# Nanobody substitutions against a Sphingomonadaceae ferredoxin

Target ferredoxin: MAAHRQCVETATYAIGQDRSAESAKRIAILLDCAELCQVTANSMLRKSSQHALLCEACARLCENCAEACLSKDSDAVMRNCATICRDCARACRDMASMRM

Starting nanobody, numbered sequentially along the chain: QVQLQESGGGLVQAGGSLRLSCTVSGRISSTAVMGWFRQAAGKGREFVAAMIWINGWTYHTDSVKGRFTISKDSAKNTMYLQMNSLKPEDTAVYYCAHLAEFDLAFPRGNYDNWGQGTQVTVSS

A model of the two together, with the target as the first chain:
Amino acid sequence: MAAHRQCVETATYAIGQDRSAESAKRIAILLDCAELCQVTANSMLRKSSQHALLCEACARLCENCAEACLSKDSDAVMRNCATICRDCARACRDMASMRM
Amino acid sequence: QVQLQESGGGLVQAGGSLRLSCTVSGRISSTAVMGWFRQAAGKGREFVAAMIWINGWTYHTDSVKGRFTISKDSAKNTMYLQMNSLKPEDTAVYYCAHLAEFDLAFPRGNYDNWGQGTQVTVSS
């Protein structure tokens, strides 16, 4: 499952559940993460010289996204998203050090 | 849908080399990742190495970095894993895997298709 798609689906899910200010912050992070994951993946497919910069930013954002998903009342949907985001963050840090 | 067939496994002494092959039937898309995984007896399957197919960009897990090299022959639709300086802890069933759409979580992602596996045994 693509990290981008998971973040978009989880943001949509969260909108349907809770409209609090806390939920709005979580949704914003999910959307930022979704966009950066896609941009970073596209950069990797092109072998971009800027991949390390994008991967580092993506890793940090995915970590923030995972934390946002794990609020005190997180359900199975939110926990699954957090797991995918943590895996993405770990992969991004590894890919940031890749050389061609 | 692609089908995968590994070959090249066997018994080798520590310090030796083996080259695994993964022949792919079907089309490998421009967004695909081809990967190698391994599973030692009683353990979970672990990521070894992968390649973004269209551009040849590769990634190896730390424990094999510098010893294993992933490569391809696009004309033969075949991926390789050259394993040098083999250690007893490299003993495992090795699987090739195909992921149709590159995803940044590819080392831990669910790949779409898997080969049957080939045994690699490294004696001390």
């Amino acid at each position: 499952m693509a990290a981008h798609r998971q973040c978009v689906e989880t943001a949509t899910y969260a909108i349907g559940q809770d409209r609090s200010a806390e939920s709005a912050k979580r949704i914003a992070i999910l959307l930022d993460c979704a966009e950066l994951c896609q941009v970073t993946a596209n950069s990797m497919l092109r072998k971009s010289s800027q991949h390390a910069l994008l991967c580092e930013a993506c890793a940090r954002l995915c970590e923030n996204c995972a934390e946002a998903c794990l609020s005190k009342d997180s359900d199975a949907v939110m926990r699954n998203c957090a797991t995918i985001c943590r895996d993405c963050a770990r992969a991004c840090r590894d890919m940031a050090s890749m050389r061609m | 849908q692609v089908q995968l067939q590994e070959s090249g496994g066997g018994l080798v002494q520590a310090g030796g080399s083996l080259r695994l092959s993964c022949t792919v039937s079907g089309r490998i898309s421009s967004t695909a990742v081809m990967g190698w995984f391994r599973q030692a007896a009683g353990k979970g399957r672990e990521f070894v190495a992968a390649m973004i197919w269209i551009n040849g960009w590769t990634y190896h897990t730390d424990s094999v970095k510098g010893r294993f090299t992933i490569s391809k022959d696009s004309a033969k639709n075949t991926m390789y894993l050259q394993m040098n300086s083999l250690k007893p802890e490299d003993t495992a069933v090795y699987y090739c895997a195909h992921l149709a759409e590159f995803d940044l979580a590819f080392p831990r992602g669910n790949y779409d298709n898997w080969g049957q596996g080939t045994q690699v045994t490294v004696s001390s």

All structures and binding outcomes here are computed, and none has been measured.

## D103S

The binder's Asp103, in CDR3, touches target Ala2 and hydrogen-bonds to the backbone of Ala3. Would D103S tighten or loosen the predicted grip?

Loosen it. The design has no reliable placement on the target. Serine may be too short to preserve the backbone bond.

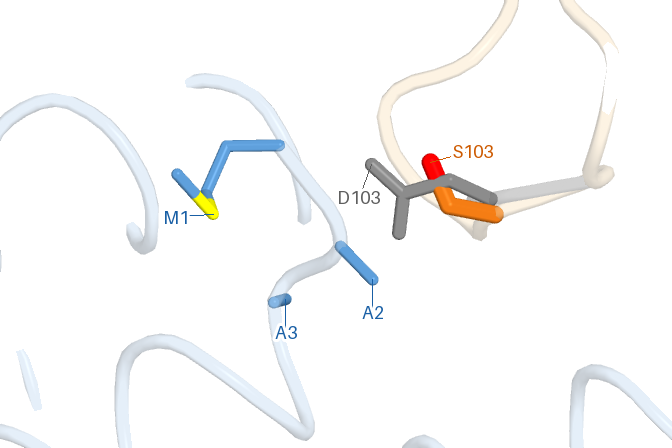
D103S beside target Met1, Ala2 and Ala3, with the old side chain gray, the new one orange and target residues blue. The close-ups each come from a single predicted structure, whose polar contacts are dashed; the discussion ignores those that don't recur across predictions.

## L104T

Leu104 in CDR3 fills a helical patch formed by target Cys37, Thr40, Ala41, Cys88, Cys92 and Met95. Is L104T a predicted improvement over the starting design?

No, it's on par, and is not kept. Threonine retains only the Cys88 contact, so leucine's broad coverage appears dispensable here.

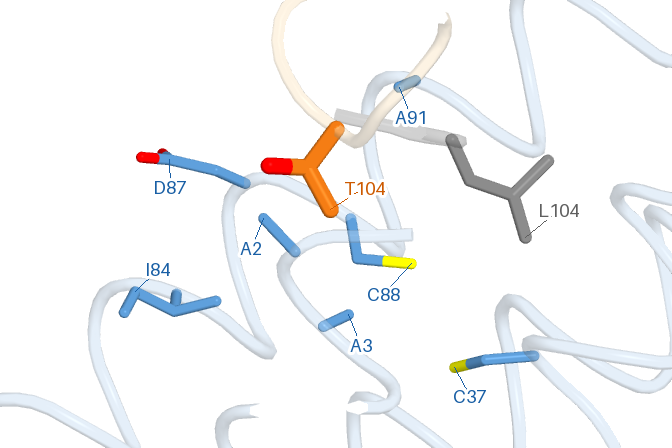
L104T near target Cys37, Cys88 and Ala91.

## R108G

Arg108 in CDR3 rests against target Arg90, another positive charge. What is the computed verdict on R108G?

Neutral, so arginine stays. Glycine makes no lasting contact, binder Tyr59 loses target Met98, and binder Asp62 nears the like charge of target Asp94. Relieving one repulsion may be offset by these costs.

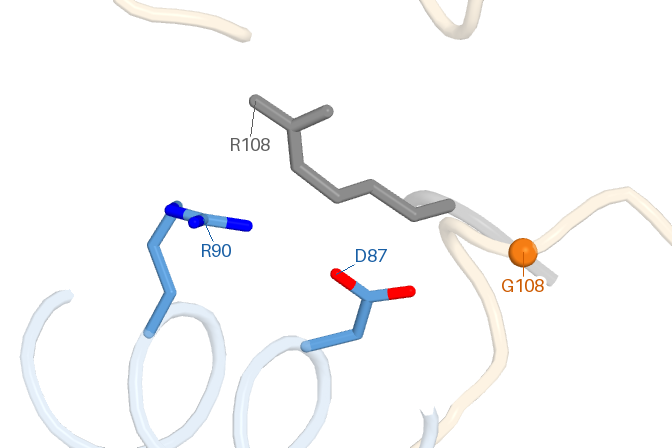
R108G with target Asp87 and Arg90.

## Y59F

Tyr59 in CDR2 hydrogen-bonds to target Asp94 and touches Met98. Say we remove its hydroxyl with Y59F: is the prediction a gain, a loss or no real change?

No real change, and tyrosine remains. Phenylalanine lies against target Met44 and Met98, while binder Trp57 loses Met98. The ring seems to matter more than the hydrogen bond.

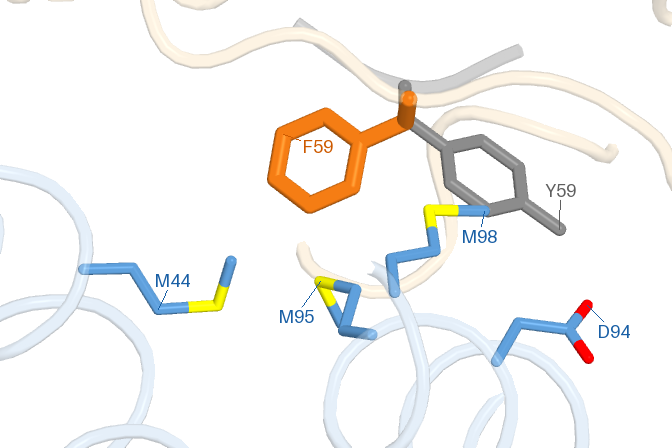
Y59F among target Met44, Asp94, Met95 and Met98.

## I54L and F106L

Ile54 in CDR2 grazes target Leu45, and Phe106 in CDR3 leans on target Met95. Would I54L with F106L strengthen or weaken modelled binding?

Weaken it. The pair leaves the binding position uncertain. Losing an aromatic ring beside methionine could be costly, but neither substitution is tested alone.

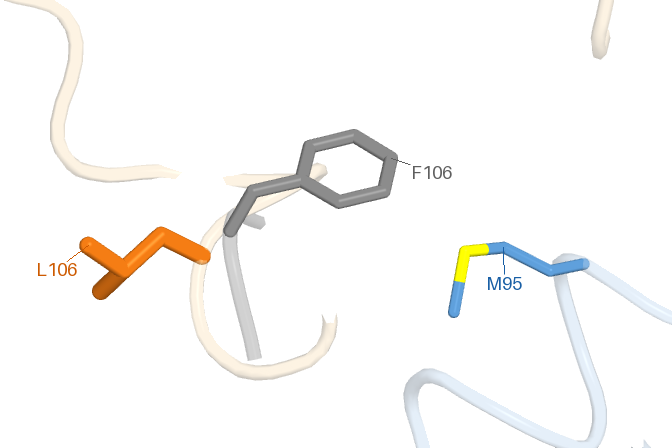
F106L beside target Met95.

## L104K and R108D

L104K puts a charge on the binder residue facing target Cys37, Cys88 and Cys92. R108D reverses the charge beside target Arg90. Does this design improve on the start in predicted binding?

No, it's a step backward, with no dependable docking. Burying lysine in a largely nonpolar patch is a plausible penalty, though the aspartate may also contribute.

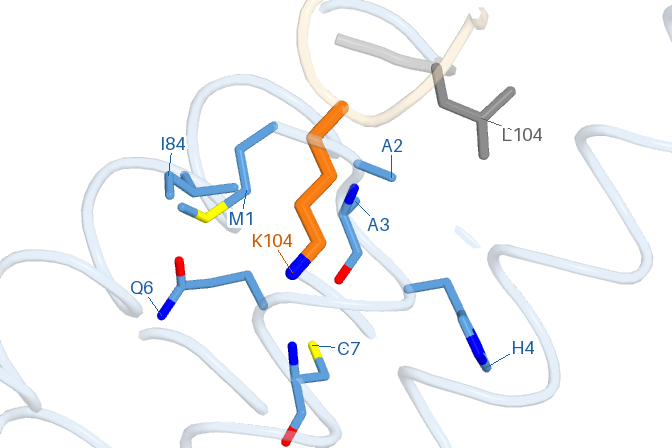
L104K, overlaid on the earlier design's pose, near target Ala2, Ala3, Cys7 and Ile84.

## P107L

Pro107 in CDR3 only brushes target Ala91. How do the calculations judge P107L?

Beneficial, and this design becomes the current lead. Leucine contacts target Asp87 and Ala91. Binder Phe106 also reaches Ala91, while Arg108 escapes the repulsion of target Arg90, touches Ile84 and forms a salt bridge with Asp87. Binder Trp57 and Leu104 lose target Lys47 and Met95 respectively. A longer side chain and a freer backbone probably let the loop settle against the helix.

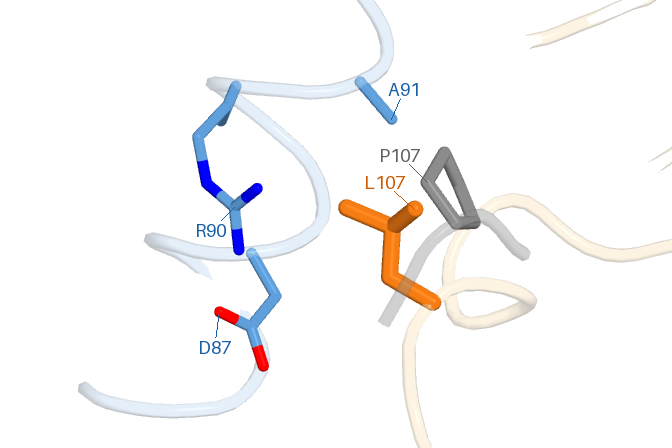
P107L with target Asp87, Arg90 and Ala91.

## F102V and A105M

In CDR3, Phe102 covers target Ala41, Met44 and Leu45, while Ala105 skims target Ala2, Ala3, Ile84 and Cys88. Suppose we introduce F102V and A105M: does predicted binding rise, fall or hold?

It rises, and both enter the current lead. Valine keeps Met44 and Leu45, and methionine reaches Asp87 and Cys88. The binder shifts, gaining CDR2 contacts with target Leu45 and Lys47 but giving up some with Ile84, Ala91 and Asp94. Redistributing bulk along the loop may improve its fit, though the credit cannot be divided.

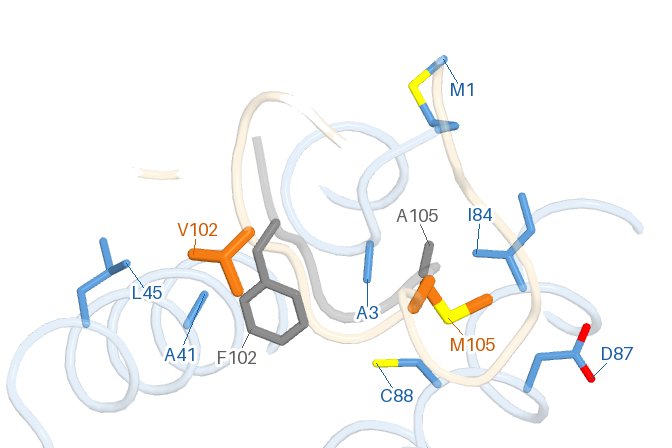
F102V and A105M near target Ala41, Leu45, Asp87 and Cys88.

## Y59N and M105K

Binder Tyr59 now meets target His51, Met95 and Met98, and binder Met105 meets Asp87 and Cys88. Would Y59N with M105K tighten or loosen the modelled hold?

Loosen it greatly. No trustworthy complex emerges. Both substitutions replace hydrophobic surface with polar groups, and either could be responsible, even with Asp87 available to pair with lysine.

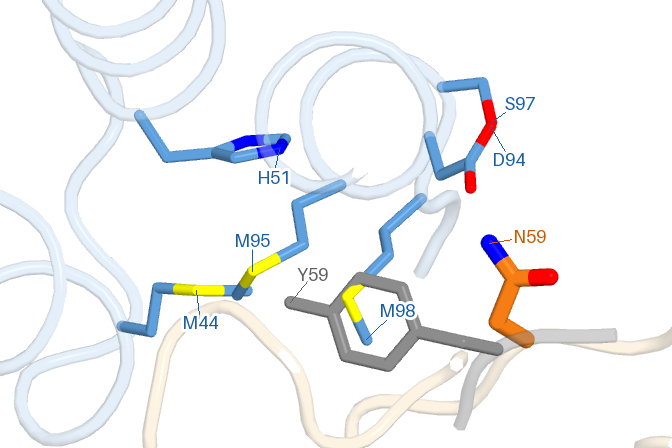
Y59N among target His51, Met95 and Met98.

## R108E

In the current lead, binder Arg108 touches target Ala91 and is again close to Arg90. Is R108E a predicted improvement?

No, it's a large step backward, and the binder's placement becomes unreliable. Glutamate might attract Arg90, but target Asp87 is also nearby and could repel it. One neighboring charge is a poor guide to a mixed surface.

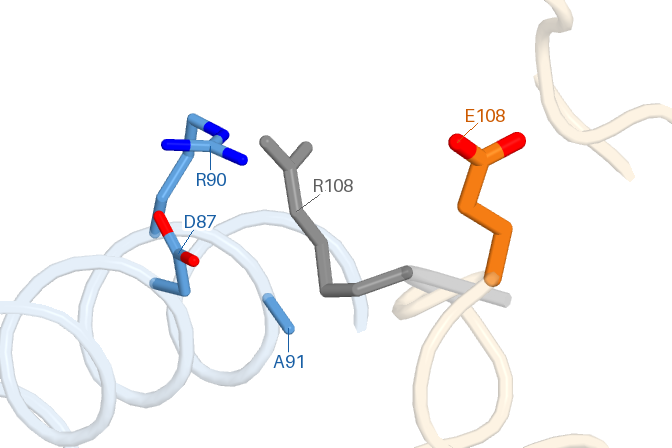
R108E with target Asp87, Arg90 and Ala91.

## N55R and L104I

Asn55 in CDR2 hydrogen-bonds to the target backbone at Met44 and Leu45, and bonds to Lys47 through its own backbone. Binder Leu104 still fills the patch around target Cys37 and Cys92. What is the computed verdict on N55R with L104I?

Detrimental. Arginine touches Lys47 but loses the hydrogen bonds. Isoleucine keeps most of leucine's contacts, exchanging Ala41 for Ala3 and Met44. The lost bonds are the likelier cause, although the pairing prevents certainty.

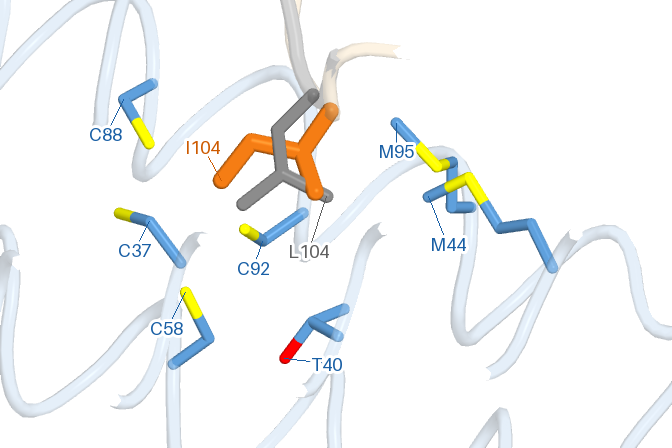
L104I among target Cys37, Thr40, Met44, Cys88, Cys92 and Met95.

## N55E

Say we make N55E alone, placing a negative charge where the binder meets target Lys47 and the backbone of Met44 and Leu45. Is a gain, a loss or no real change predicted?

A large loss, with no convincing bound arrangement. Asparagine's amide can donate hydrogen bonds to backbone carbonyls at a helix end, and glutamate cannot. With the arginine result, this suggests a need for a short, neutral donor.

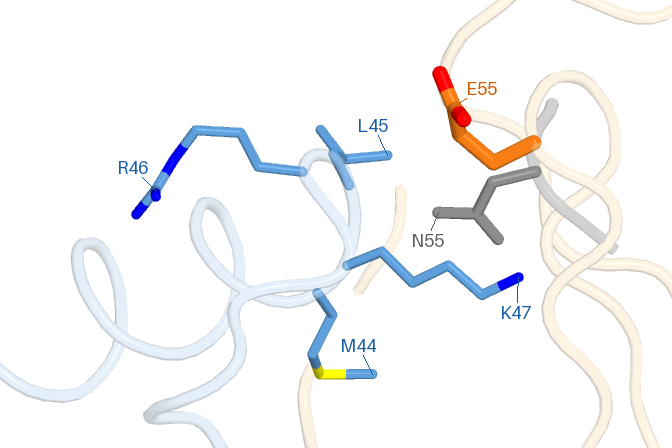
N55E beside target Met44, Leu45, Arg46 and Lys47.

## R108N

R108N removes the binder's positive charge beside target Arg90 and Ala91 without adding a negative one. Should the predicted grip tighten or loosen?

It loosens. Asparagine makes only glancing contact with target Asp87. Arginine's reach may matter in the rearranged loop, although glycine was tolerated in the starting design.

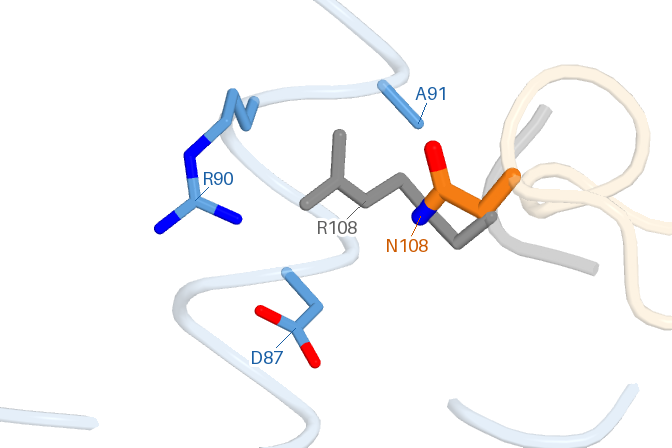
R108N near target Asp87, Arg90 and Ala91.

## W57Y

Trp57 in CDR2 spans target Met44, Lys47, His51 and Met100. Does W57Y improve on the current lead's modelled binding?

No, it falls behind. Tyrosine holds only Lys47. Its single ring is probably too small to bridge the residues that tryptophan covers.

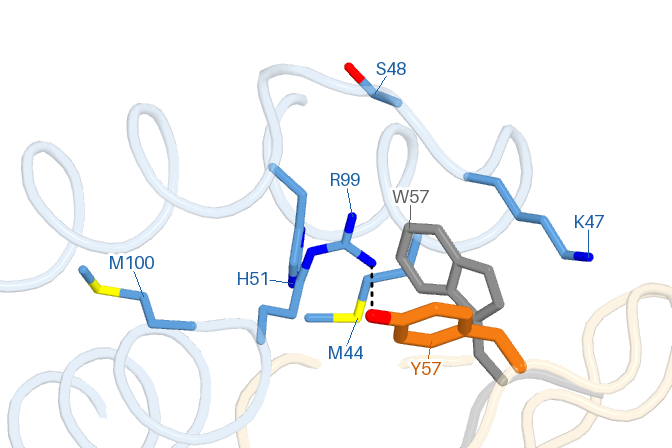
W57Y among target Met44, Lys47, His51 and Met100.

## T31A and D103R

Thr31 in CDR1 lightly touches target Leu45, and binder Asp103 retains target Ala2 and its bond to the Ala3 backbone. How do the calculations rate T31A with D103R?

Strongly detrimental, leaving the docking unresolved. A long, positive side chain may suit the target's amino terminus poorly. That agrees with the serine result in favoring aspartate, but T31A could share the blame.

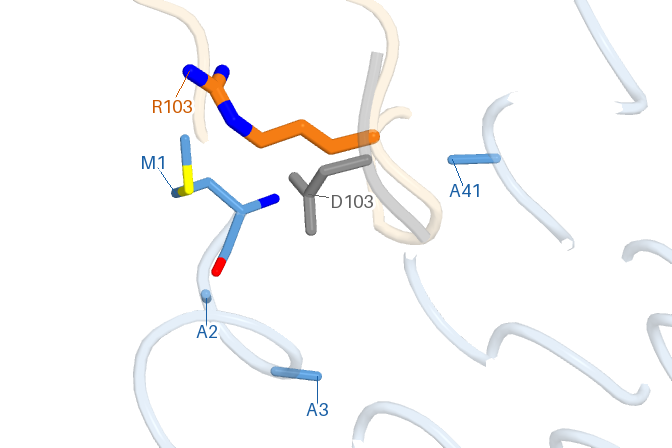
D103R near target Met1, Ala2, Ala3 and Ala41.

## L107K

Binder Leu107 now lies against target Ala91 and Met95, near Asp94. Suppose we introduce L107K: is a gain, a loss or little change expected in binding?

A loss. Lysine forms a salt bridge with Asp94 but gives up leucine's contacts. Binder Tyr59 also loses target Met95, and binder Arg108 moves off Ala91 and Arg90. An exposed ion pair apparently cannot repay the lost hydrophobic contact.

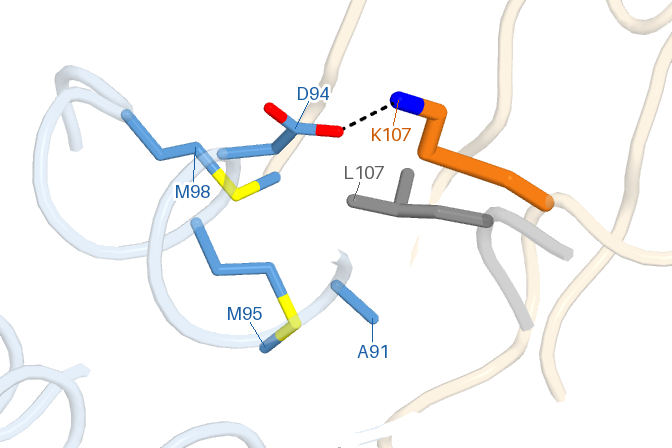
L107K with target Ala91, Asp94, Met95 and Met98.

## D103Q and L104Y

D103Q lengthens and neutralizes the binder residue bonded to target Ala3. L104Y puts a large ring where leucine meets target Cys37, Cys88 and Cys92. Would they strengthen or weaken predicted binding?

Weaken it sharply. The design finds no credible seat on the target. Tyrosine may crowd the patch, glutamine may disrupt the backbone bond, or both.

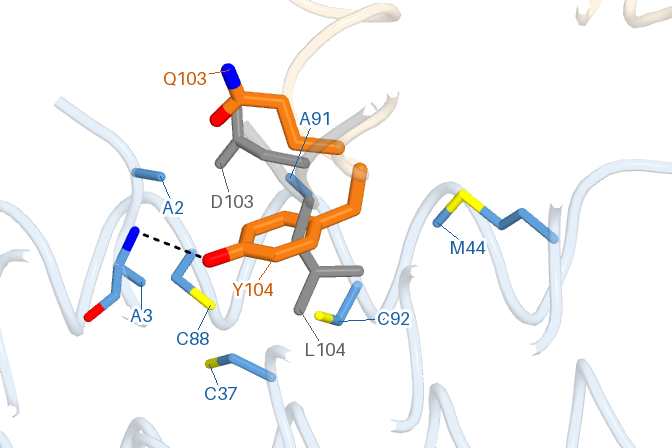
L104Y and D103Q near target Ala2, Ala3, Cys37, Cys88 and Cys92.

## L104T in the altered loop

Binder Leu104 still contacts target Cys37, Thr40, Ala41, Cys88, Cys92 and Met95, but its loop now carries Val102, Met105 and Leu107. Is L104T a predicted improvement here?

Yes, and it becomes the current lead. Threonine touches just Cys37, Thr40 and Cys92. Elsewhere, binder Met105 reaches target Ala3, while binder Thr58 makes a backbone hydrogen bond to target Arg99 and binder Tyr59 rests against it. The smaller residue may let the binder settle differently. Since L104T was neutral earlier, its benefit seems to depend on its neighbors.

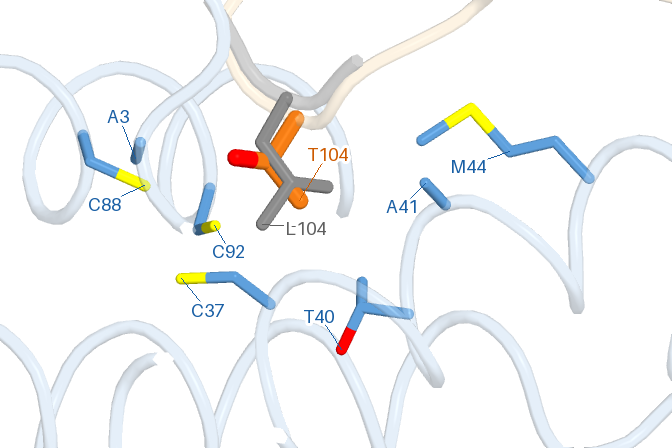
L104T among target Cys37, Thr40, Cys88 and Cys92.

## W57R

Binder Trp57 now covers target Met44, Lys47, His51 and Arg99. What is the computed verdict on W57R?

Detrimental. Arginine touches Lys47, His51 and Met100 and hydrogen-bonds to the Ser48 backbone. It loses Met44, however, and binder Thr58 and Tyr59 both lose Arg99. As with tyrosine, the missing broad ring is a likely cause, and the added positive charge may also hurt.

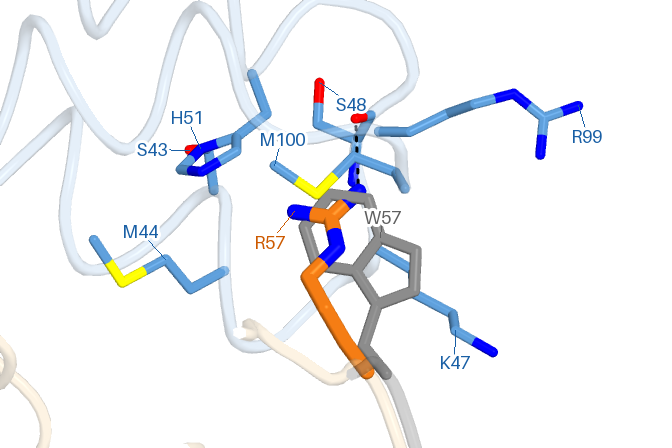
W57R among target Met44, Lys47, Ser48, His51, Arg99 and Met100.

## The final design

The best design carries F102V, L104T, A105M and P107L, all in CDR3. Its predicted binding is far better than that of the start, and its interface is modelled with confidence.

Final sequence: QVQLQESGGGLVQAGGSLRLSCTVSGRISSTAVMGWFRQAAGKGREFVAAMIWINGWTYHTDSVKGRFTISKDSAKNTMYLQMNSLKPEDTAVYYCAHLAEVDTMFLRGNYDNWGQGTQVTVSS

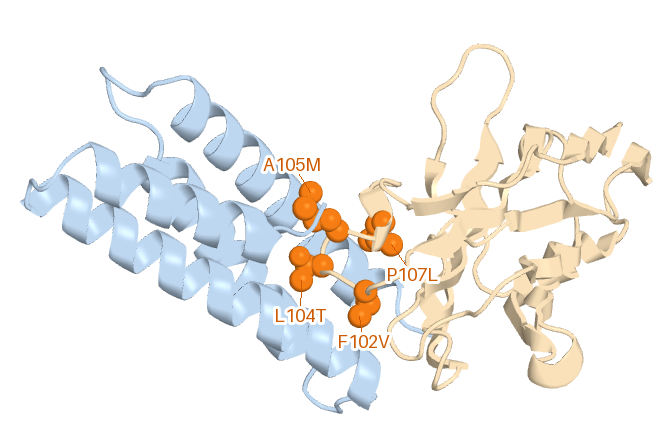
The final complex, with the target pale blue, the binder pale orange and side chains that differ from the start as orange spheres.

## What this target wants from a binder

The predictions favor a largely nonpolar CDR3 fitted to the target's helices. Leu107 covers target Ala91, Asp94, Met95 and Met98, and Phe106 meets Met44 and Met95. Val102, against target Met44 and Leu45, and Met105, against Ala3, Asp87 and Cys88, are supported as a pair. With those neighbors, a compact threonine at binder position 104 suits the patch at target Cys37, Thr40 and Cys92. Asp103 beside the target's amino terminus and Arg108 beside Ala91 are best retained.

In CDR2, they favor Asn55 as a short hydrogen-bond donor to the target backbone, the broad ring of Trp57 across target Met44, Lys47, His51 and Arg99, and probably an aromatic residue at position 59. In the final model, framework residues Phe47, His60 and Lys65 add contacts with the target's tail, from Ser97 to Met100.

The predictions argue against shrinking Trp57 or choosing a charge simply to match a neighbor, as with N55E, L107K and R108E. Lysine or tyrosine at 104 and polar replacements at 59 and 105 also look unfavorable, though these appear only in paired substitutions.